# Reading a minibinder's interface with N6AMT1

The binder covers a mostly helical surface of the methyltransferase N6AMT1 from Neoptera, where aromatic and aliphatic side chains lie among charged and polar ones. Every structure and binding outcome here is computed, with no experimental measurement behind it.

Target sequence: MLNHIKKEYWDYVYEPAEDTFLLLDALEKDLDYIISKKPATILEIGSGSGTIITALSTLLKSSYHLAIDINKYACSVTMQNSHYNKVIVDVINTDLTSCLKLNCIDVIIFNPPYVVTPNDEIYKEDPLTKSWAGGVNGRVIIDKFLHVFDRVLSSKGFGYLLVIKENQPHEIITKLKEKNYKCEIYMIRKIRCEELYIIKFIKNF

Starting binder, 75 residues: RREFTEREFDDLFDYHAGRIRAAKNLDANERRFDQAIAAAVAAEMLLSQYGQMSMMLIKVYLDRQEELEEMEARS

The predicted pose of the binder on its target:
């Protein structure tokens, strides 16, 4: 079993970093709320190494945990990480929520590619570049998410989105409120030259 | 759950990493790794600390796995 794991796959996957740990800290701080909503299905988009979804699943064992990543190496590493952590996470190699049915997800977690780049960085074949390249204002992938996420969230659905100051978090909050979501900046952390924000949004509050 | 101090975190990691690095065969490597993960879960550290600990242990495990597989292939 473990002999099938390729160490070099990790070279193509975004390693856990301060953004990963901030999102975990926010989920832990909000854990009582999450548990109270009795989520049947929990989705992480852009799972990367799988650190977030696998750690969360150790505490929420009765929920179905689903991970999605466009990077096939990240999907493989996420599956391996779930095995090493002795948890069950299903993994899909696809773009955002393309394969998902309507109203099926209770919790969405997304650490998007948020780094400000020229837009052509997004279309490069390199899977590692795709993990961080966010295009103009770092918003290209975030805005795609904002266009599609509502369709897959259940009536009790809610989510957590990580962004940076350059992504204009207050504009994102305005867009979420226009869709009738209750939303707030749940947590902020300043790390070196970056200011990271966790936006919590709730459907049907 | 509680936040581990840097010393508590490092002590737990160093103990298990040392045992994994000393594994003499593939079965011992896997068993010691499984014990390390079970201990990390039981410790009830913050989720962010668990995420970091588990990733570090996995890398130690994979490094030792490769060394042992190379030794077995040469014999």
């Amino acid at each position: 079993m473990l002999n099938h794991i390729k160490k070099e796959y990790w070279d193509y996957v975004y390693e856990p970093a301060e953004d990963t740990f901030l999102l975990l800290d926010a989920l832990e701080k909000d854990l009582d709320y999450i548990i109270s909503k009795k989520p049947a299905t929990i989705l992480e988009i852009g799972s990367g190494s799988g650190t977030i979804i696998t750690a969360l699943s150790t505490l929420l064992k009765s929920s179905y945990h689903l991970a999605i990543d466009i990077n096939k190496y990240a999907c493989s590493v996420t599956m391996q990480n779930s095995h090493y952590n002795k948890v069950i996470v299903d993994v899909i190699n696809t773009d955002l929520t393309s394969c998902l049915k309507l109203n099926c997800i209770d919790v969405i977690i997304f650490n998007p590619p948020y780094v400000v780049t020229p837009n052509d960085e997004i279309y490069k074949e390199d899977p590692l570049t795709k993990s961080w390249a966010g295009g103009v204002n770092g918003r290209v992938i975030i805005d795609k998410f904002l266009h599609v996420f509502d369709r897959v969230l259940s009536s009790k659905g809610f989510g957590y989105l990580l962004v940076i100051k350059e992504n204009q978090p207050h504009e994102i909050i305005t867009k979420l409120k226009e869709k009738n979501y209750k939303c707030e900046i749940y947590m902020i952390r300043k790390i070196r030259c970056e200011e990271l924000y966790i936006i919590k949004f709730i459907k049907n509050f | 759950r509680r936040e581990f101090t840097e010393r508590e975190f490092d002590d737990l990691f160093d103990y298990h990493a040392g045992r994994i690095r000393a594994a003499k065969n593939l079965d011992a490597n896997e068993r010691r790794f499984d014990q390390a993960i079970a201990a990390a879960v039981a410790a009830e550290m913050l989720l962010s600390q668990y995420g970091q600990m588990s990733m570090m242990l996995i890398k130690v495990y994979l490094d030792r796995q490769e060394e042992l597989e190379e030794m077995e292939a040469r014999s």

The binder makes most of its contacts through its third helix, with others from its second helix and N-terminus. All mutations are in the binder.

## Round 1

Is predicted binding preserved, improved or reduced following p.Gln65Arg?

Improved. Gln65, in the third helix, has no lasting contact with the target, whereas arginine rests against target His4, so the extra reach may help. Binder Ser54 also gains a hydrogen bond to target Asn85. The mutation is kept.

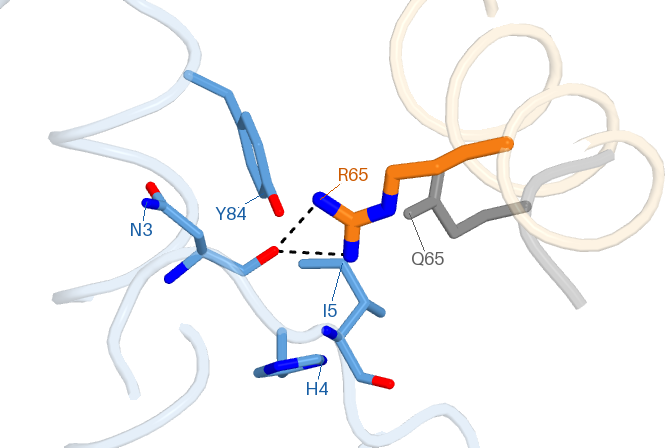
Mutation p.Gln65Arg, with the old side chain gray, the new one orange, and target Asn3, His4, Ile5 and Tyr84 blue. The close-ups each come from a single predicted structure, whose polar contacts are dashed; the discussion ignores those that don't recur across predictions.

## Round 2

Does p.Ser48Ala raise predicted binding?

It doesn't; the prediction is flat. Ser48, early in the third helix, touches target Phe21 and hydrogen-bonds to target Asp25. Alanine keeps only the Phe21 contact, which suggests that the serine hydroxyl adds little. Serine stays.

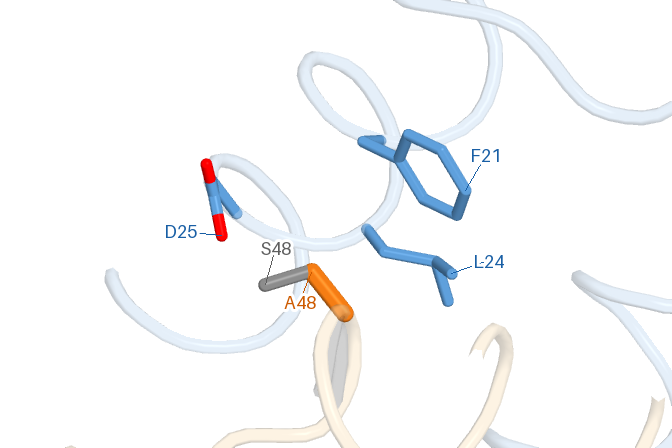
Mutation p.Ser48Ala beside target Phe21, Leu24 and Asp25.

## Round 3

Is the binder predicted to be worse after p.Leu47Pro/p.Ser48Pro than the best design so far?

Yes, far worse. Binder Leu47 normally nestles among target Leu24, Glu28, Ala55 and Leu59 and makes a backbone hydrogen bond to Glu28, while Ser48 meets target Phe21 and Asp25. The variant cannot be placed reliably on the target. Proline lacks an amide hydrogen, and a pair may distort the start of the helix, though neither can be blamed alone. Both are dropped.

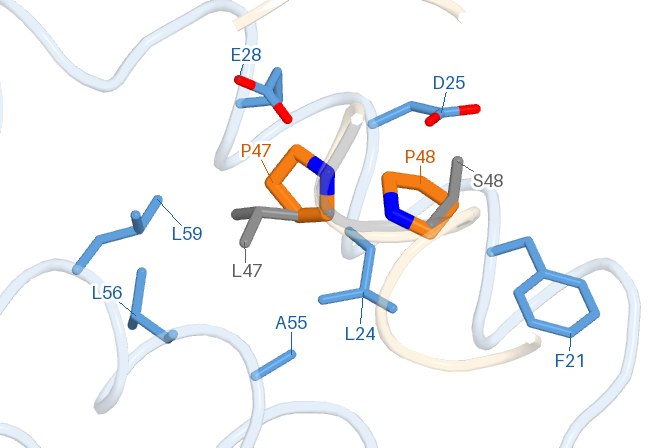
The p.Leu47Pro/p.Ser48Pro variant laid onto the earlier design's pose, near target Phe21, Leu24, Asp25, Glu28 and Leu59.

## Round 4

Does p.Ser48Arg preserve, improve or reduce modelled binding?

It improves it. Arginine retains serine's contact with target Phe21, lies against target Asp25 and replaces the hydrogen bond there with a salt bridge. A flexible polar side chain that fits closely against the aspartate seems to suit this site. Binder Leu47 also gains target Leu27 and Leu56, while binder Asp63 loses its salt bridge to target Lys7. Arg48 is carried forward.

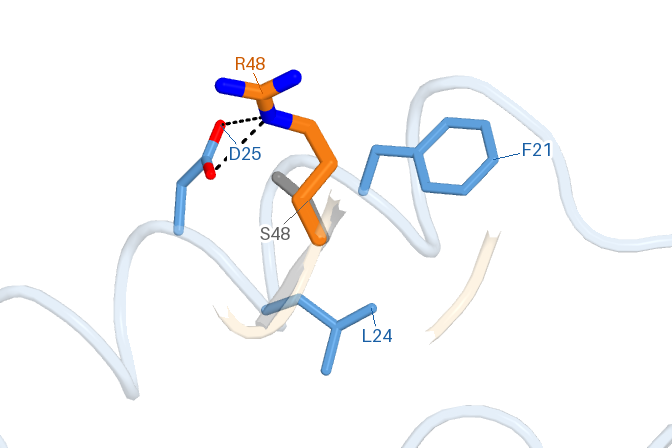
Mutation p.Ser48Arg beside target Phe21, Leu24 and Asp25.

## Round 5

Is p.Arg1Gly expected to raise binding?

No, it stays level. In the best design so far, the N-terminal arginine forms a salt bridge with target Glu28 and leans on target Leu59. Glycine offers only a backbone hydrogen bond to Glu28, so the side chain appears dispensable. Arg1 nevertheless remains.

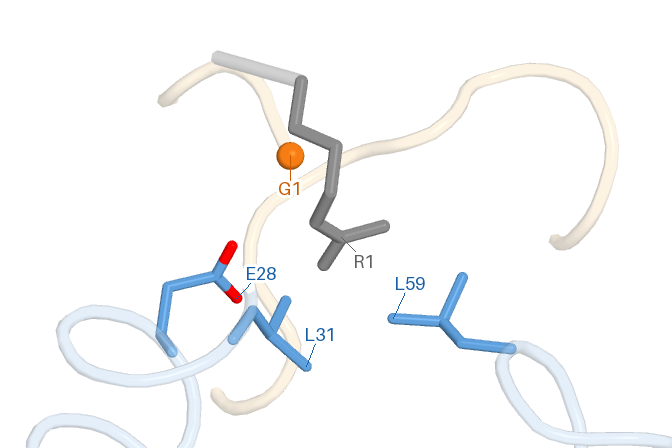
Mutation p.Arg1Gly near target Glu28, Leu31 and Leu59.

## Round 6

Is predicted binding worse after p.Ile58Asn than in the best design so far?

Yes, it is worse. Both residues touch target Tyr84 from the middle of the third helix, but a polar amide probably suits the aromatic ring less well than a branched hydrocarbon. Binder Ile37 and Leu47 also lose target Asn85 and Leu27, respectively, and salt bridges gained elsewhere do not compensate. Ile58 stays.

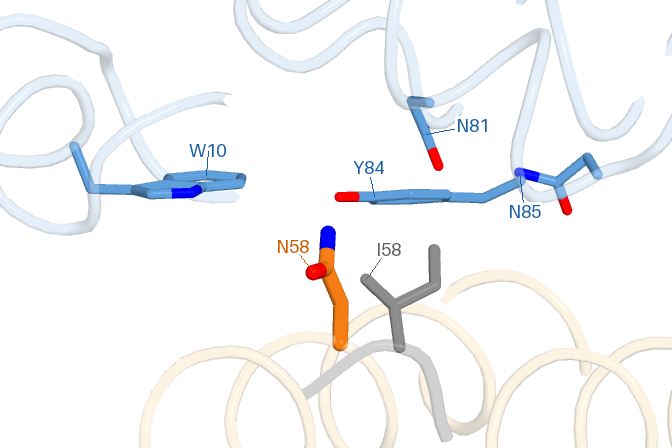
Mutation p.Ile58Asn among target Trp10, Asn81, Tyr84 and Asn85.

## Round 7

Is computed binding preserved, improved or reduced following p.Arg48His?

Reduced. Histidine still touches target Phe21 and Asp25 and adds Leu24, but the salt bridge to Asp25 becomes a hydrogen bond. Its rigid ring may fit less comfortably, as binder Ile37 and Leu47 again lose contacts. Arginine stays.

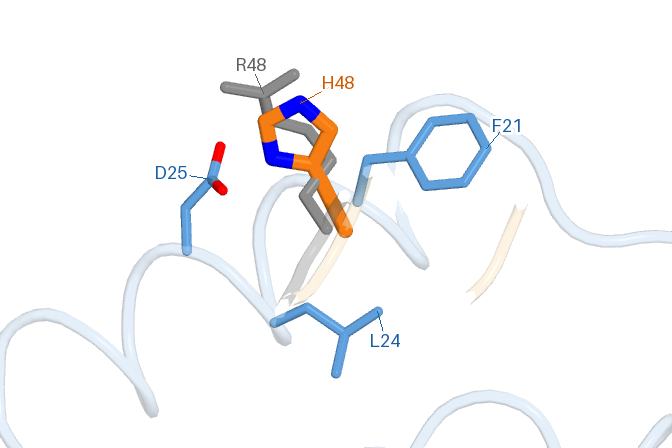
Mutation p.Arg48His beside target Phe21, Leu24 and Asp25.

## Round 8

Does p.Arg48Asn raise modelled binding?

It doesn't; the result is about the same. Asparagine keeps arginine's contacts with target Phe21 and Asp25 and, like histidine, trades the salt bridge for a hydrogen bond. Lost charge alone is therefore unlikely to explain histidine's result. Arg48 is retained.

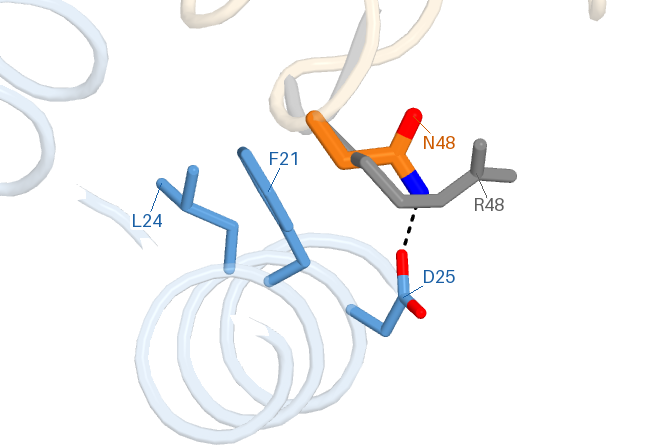
Mutation p.Arg48Asn beside target Phe21, Leu24 and Asp25.

## Round 9

Does p.Asp34Met give a worse predicted binder than the best design so far?

Yes, it does. Asp34, in the second helix, lies against target Lys86 and forms a salt bridge with it. Methionine still touches the lysine but cannot pair with its charge, which probably accounts for the decline despite salt bridges gained elsewhere. Aspartate stays.

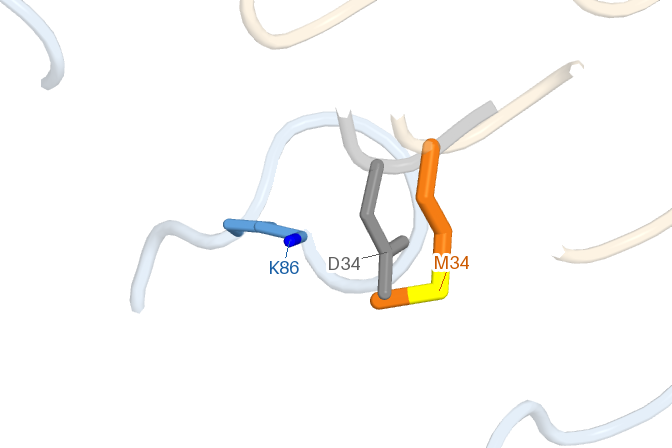
Mutation p.Asp34Met next to target Lys86.

## Round 10

Following p.Tyr50Lys, is predicted binding preserved, improved or reduced?

Reduced. From the third helix, Tyr50 covers target Ala55, Thr58 and Asn85 and hydrogen-bonds to Asn85. Lysine merely grazes Thr58, and binder Leu47 loses target Leu24. The site seems to favor a broad ring with a polar tip over a flexible charged chain. Tyrosine stays.

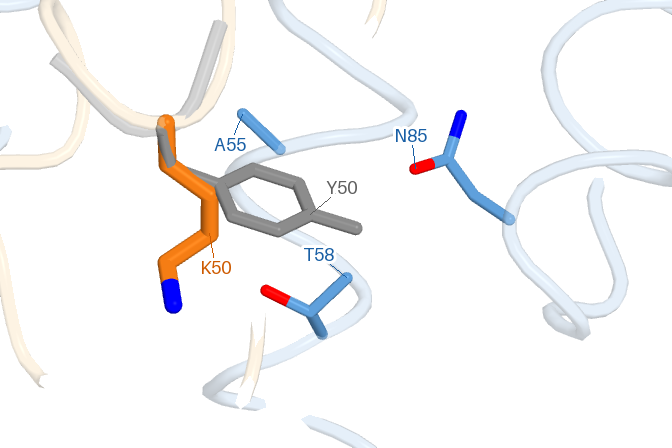
Mutation p.Tyr50Lys near target Ala55, Thr58 and Asn85.

## Round 11

Does p.Gln52Met raise computed binding?

It doesn't; there is little change. Glutamine and methionine, similar in length, both meet target Phe21 from the third helix, so greater hydrophobicity apparently buys nothing here. Gln52 remains.

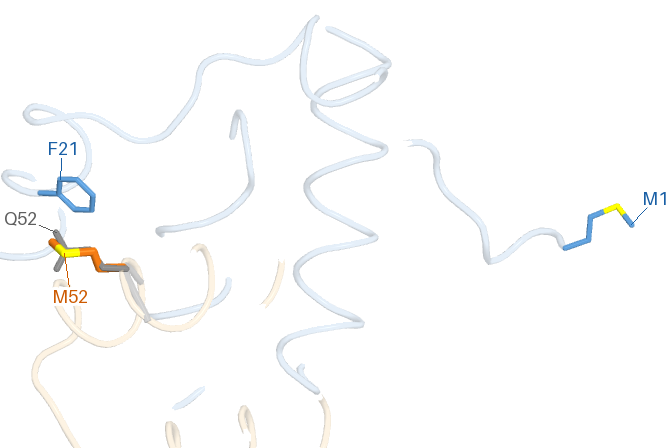
Mutation p.Gln52Met near target Met1 and Phe21.

## Round 12

Is the binder expected to be worse after p.Arg1Asn/p.Leu62Trp than the best design so far?

Yes, by a large margin. Asn1 touches and hydrogen-bonds to target Glu28, giving up arginine's salt bridge and its contact with target Leu59. In the third helix, Leu62 rests on target Tyr84, whereas tryptophan instead meets target Ile5, Lys6 and Lys7. Since position 1 tolerates glycine, the bulky tryptophan is the likelier cause, but neither mutation is tested alone. Both are dropped.

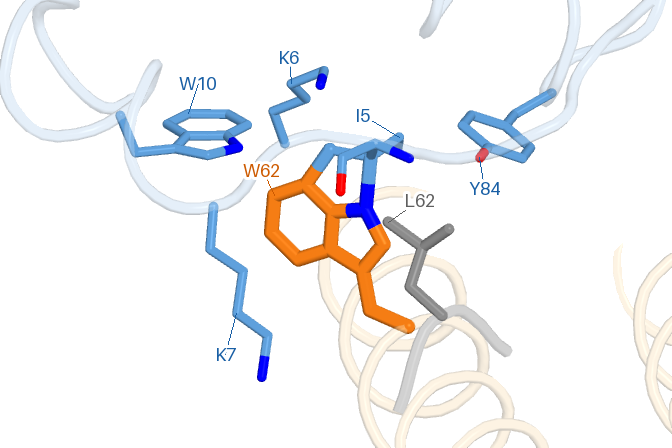
Mutation p.Leu62Trp among target Ile5, Lys6, Lys7, Trp10 and Tyr84.

## Round 13

Is modelled binding preserved, improved or reduced following p.Lys59Thr?

Preserved. Neither lysine nor threonine at this third-helix position holds a consistent contact with the target in these designs, which fits the lack of effect. Lysine stays.

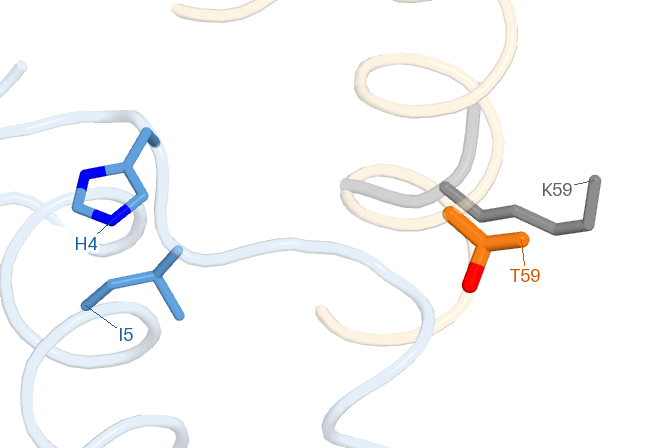
Mutation p.Lys59Thr with target His4 and Ile5.

## Round 14

Does p.Met55Leu raise predicted binding?

No, it is flat. Met55, in the third helix, only brushes target Trp10, while leucine settles against target Trp10 and Pro16. The contacts do not explain why this brings no gain. Leucine is not adopted.

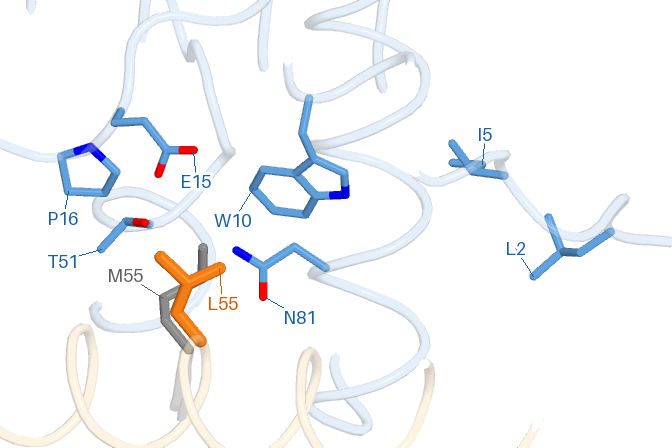
Mutation p.Met55Leu among target residues including Trp10, Glu15 and Pro16.

## Round 15

Is the binder predicted to be worse after p.Val41Gln/p.Met55Tyr than the best design so far?

No, it is predicted to bind better. In the second helix, Val41 skims target Thr58, whereas glutamine hydrogen-bonds to the backbone of target Asn85. Tyr55 replaces methionine's faint touch on target Trp10 with packing against Trp10, Pro16 and Ser49. Binder Ile58 and Lys59 also gain contact with that tryptophan, though Ile37 and Leu47 lose contacts. The amide, the ring or both could be responsible. Both mutations are kept.

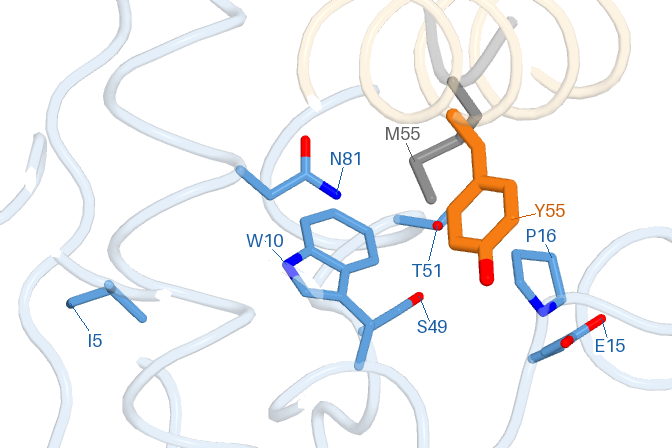
Mutation p.Met55Tyr among target residues including Trp10, Pro16 and Ser49.

## Round 16

Is computed binding preserved, improved or reduced following p.Arg48Phe/p.Ser54Leu?

Reduced. Phenylalanine touches target Phe21, Leu24 and Asp25 but offers the aspartate no polar partner in place of arginine. Further along the helix, leucine presses on target Asn85, which serine scarcely reaches. Binder Leu62 and Arg65 lose their hold on target Tyr84. The result echoes histidine at position 48, though either mutation could contribute. Neither is kept.

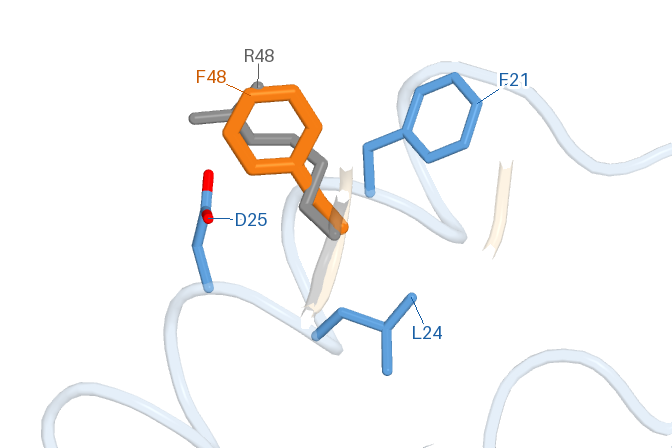
Mutation p.Arg48Phe beside target Phe21, Leu24 and Asp25.

## What the predictions favor

The best design overall comes from round 15. It carries p.Val41Gln/p.Ser48Arg/p.Met55Tyr/p.Gln65Arg and is predicted to bind far better than the start, with a confidently modelled interface.

Final binder: RREFTEREFDDLFDYHAGRIRAAKNLDANERRFDQAIAAAQAAEMLLRQYGQMSYMLIKVYLDRREELEEMEARS

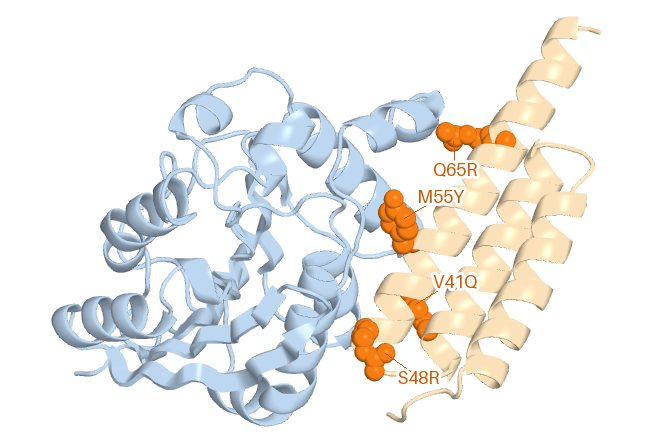
The whole final complex, with the target pale blue, the binder pale orange and the side chains that differ from the start as orange spheres.

The predictions favor a third helix with a largely hydrophobic face. Binder Leu47 sits among target Leu24, Ala55, Leu56 and Leu59, and binder Tyr50 supplies a ring and a hydrogen bond at target Asn85. Aliphatic binder residues Ile58 and Leu62 cover target Trp10 and Tyr84. An aromatic Tyr55 and a hydrogen-bonding Gln41 are favored as a pair.

Around that face, the predictions favor matched polar groups: an acid at binder position 34 for target Lys86, arginine or asparagine at 48 for target Asp25, and arginine at 65, which in the final design hydrogen-bonds to target Tyr84. Binder positions 1, 52 and 59 tolerate the single mutations tried.

They disfavor histidine at binder position 48, lysine at 50, asparagine at 58 and methionine at 34. Paired prolines at 47 and 48 fare especially poorly. Phenylalanine at 48, leucine at 54 and tryptophan at 62 also warrant caution, though each is seen only alongside another mutation.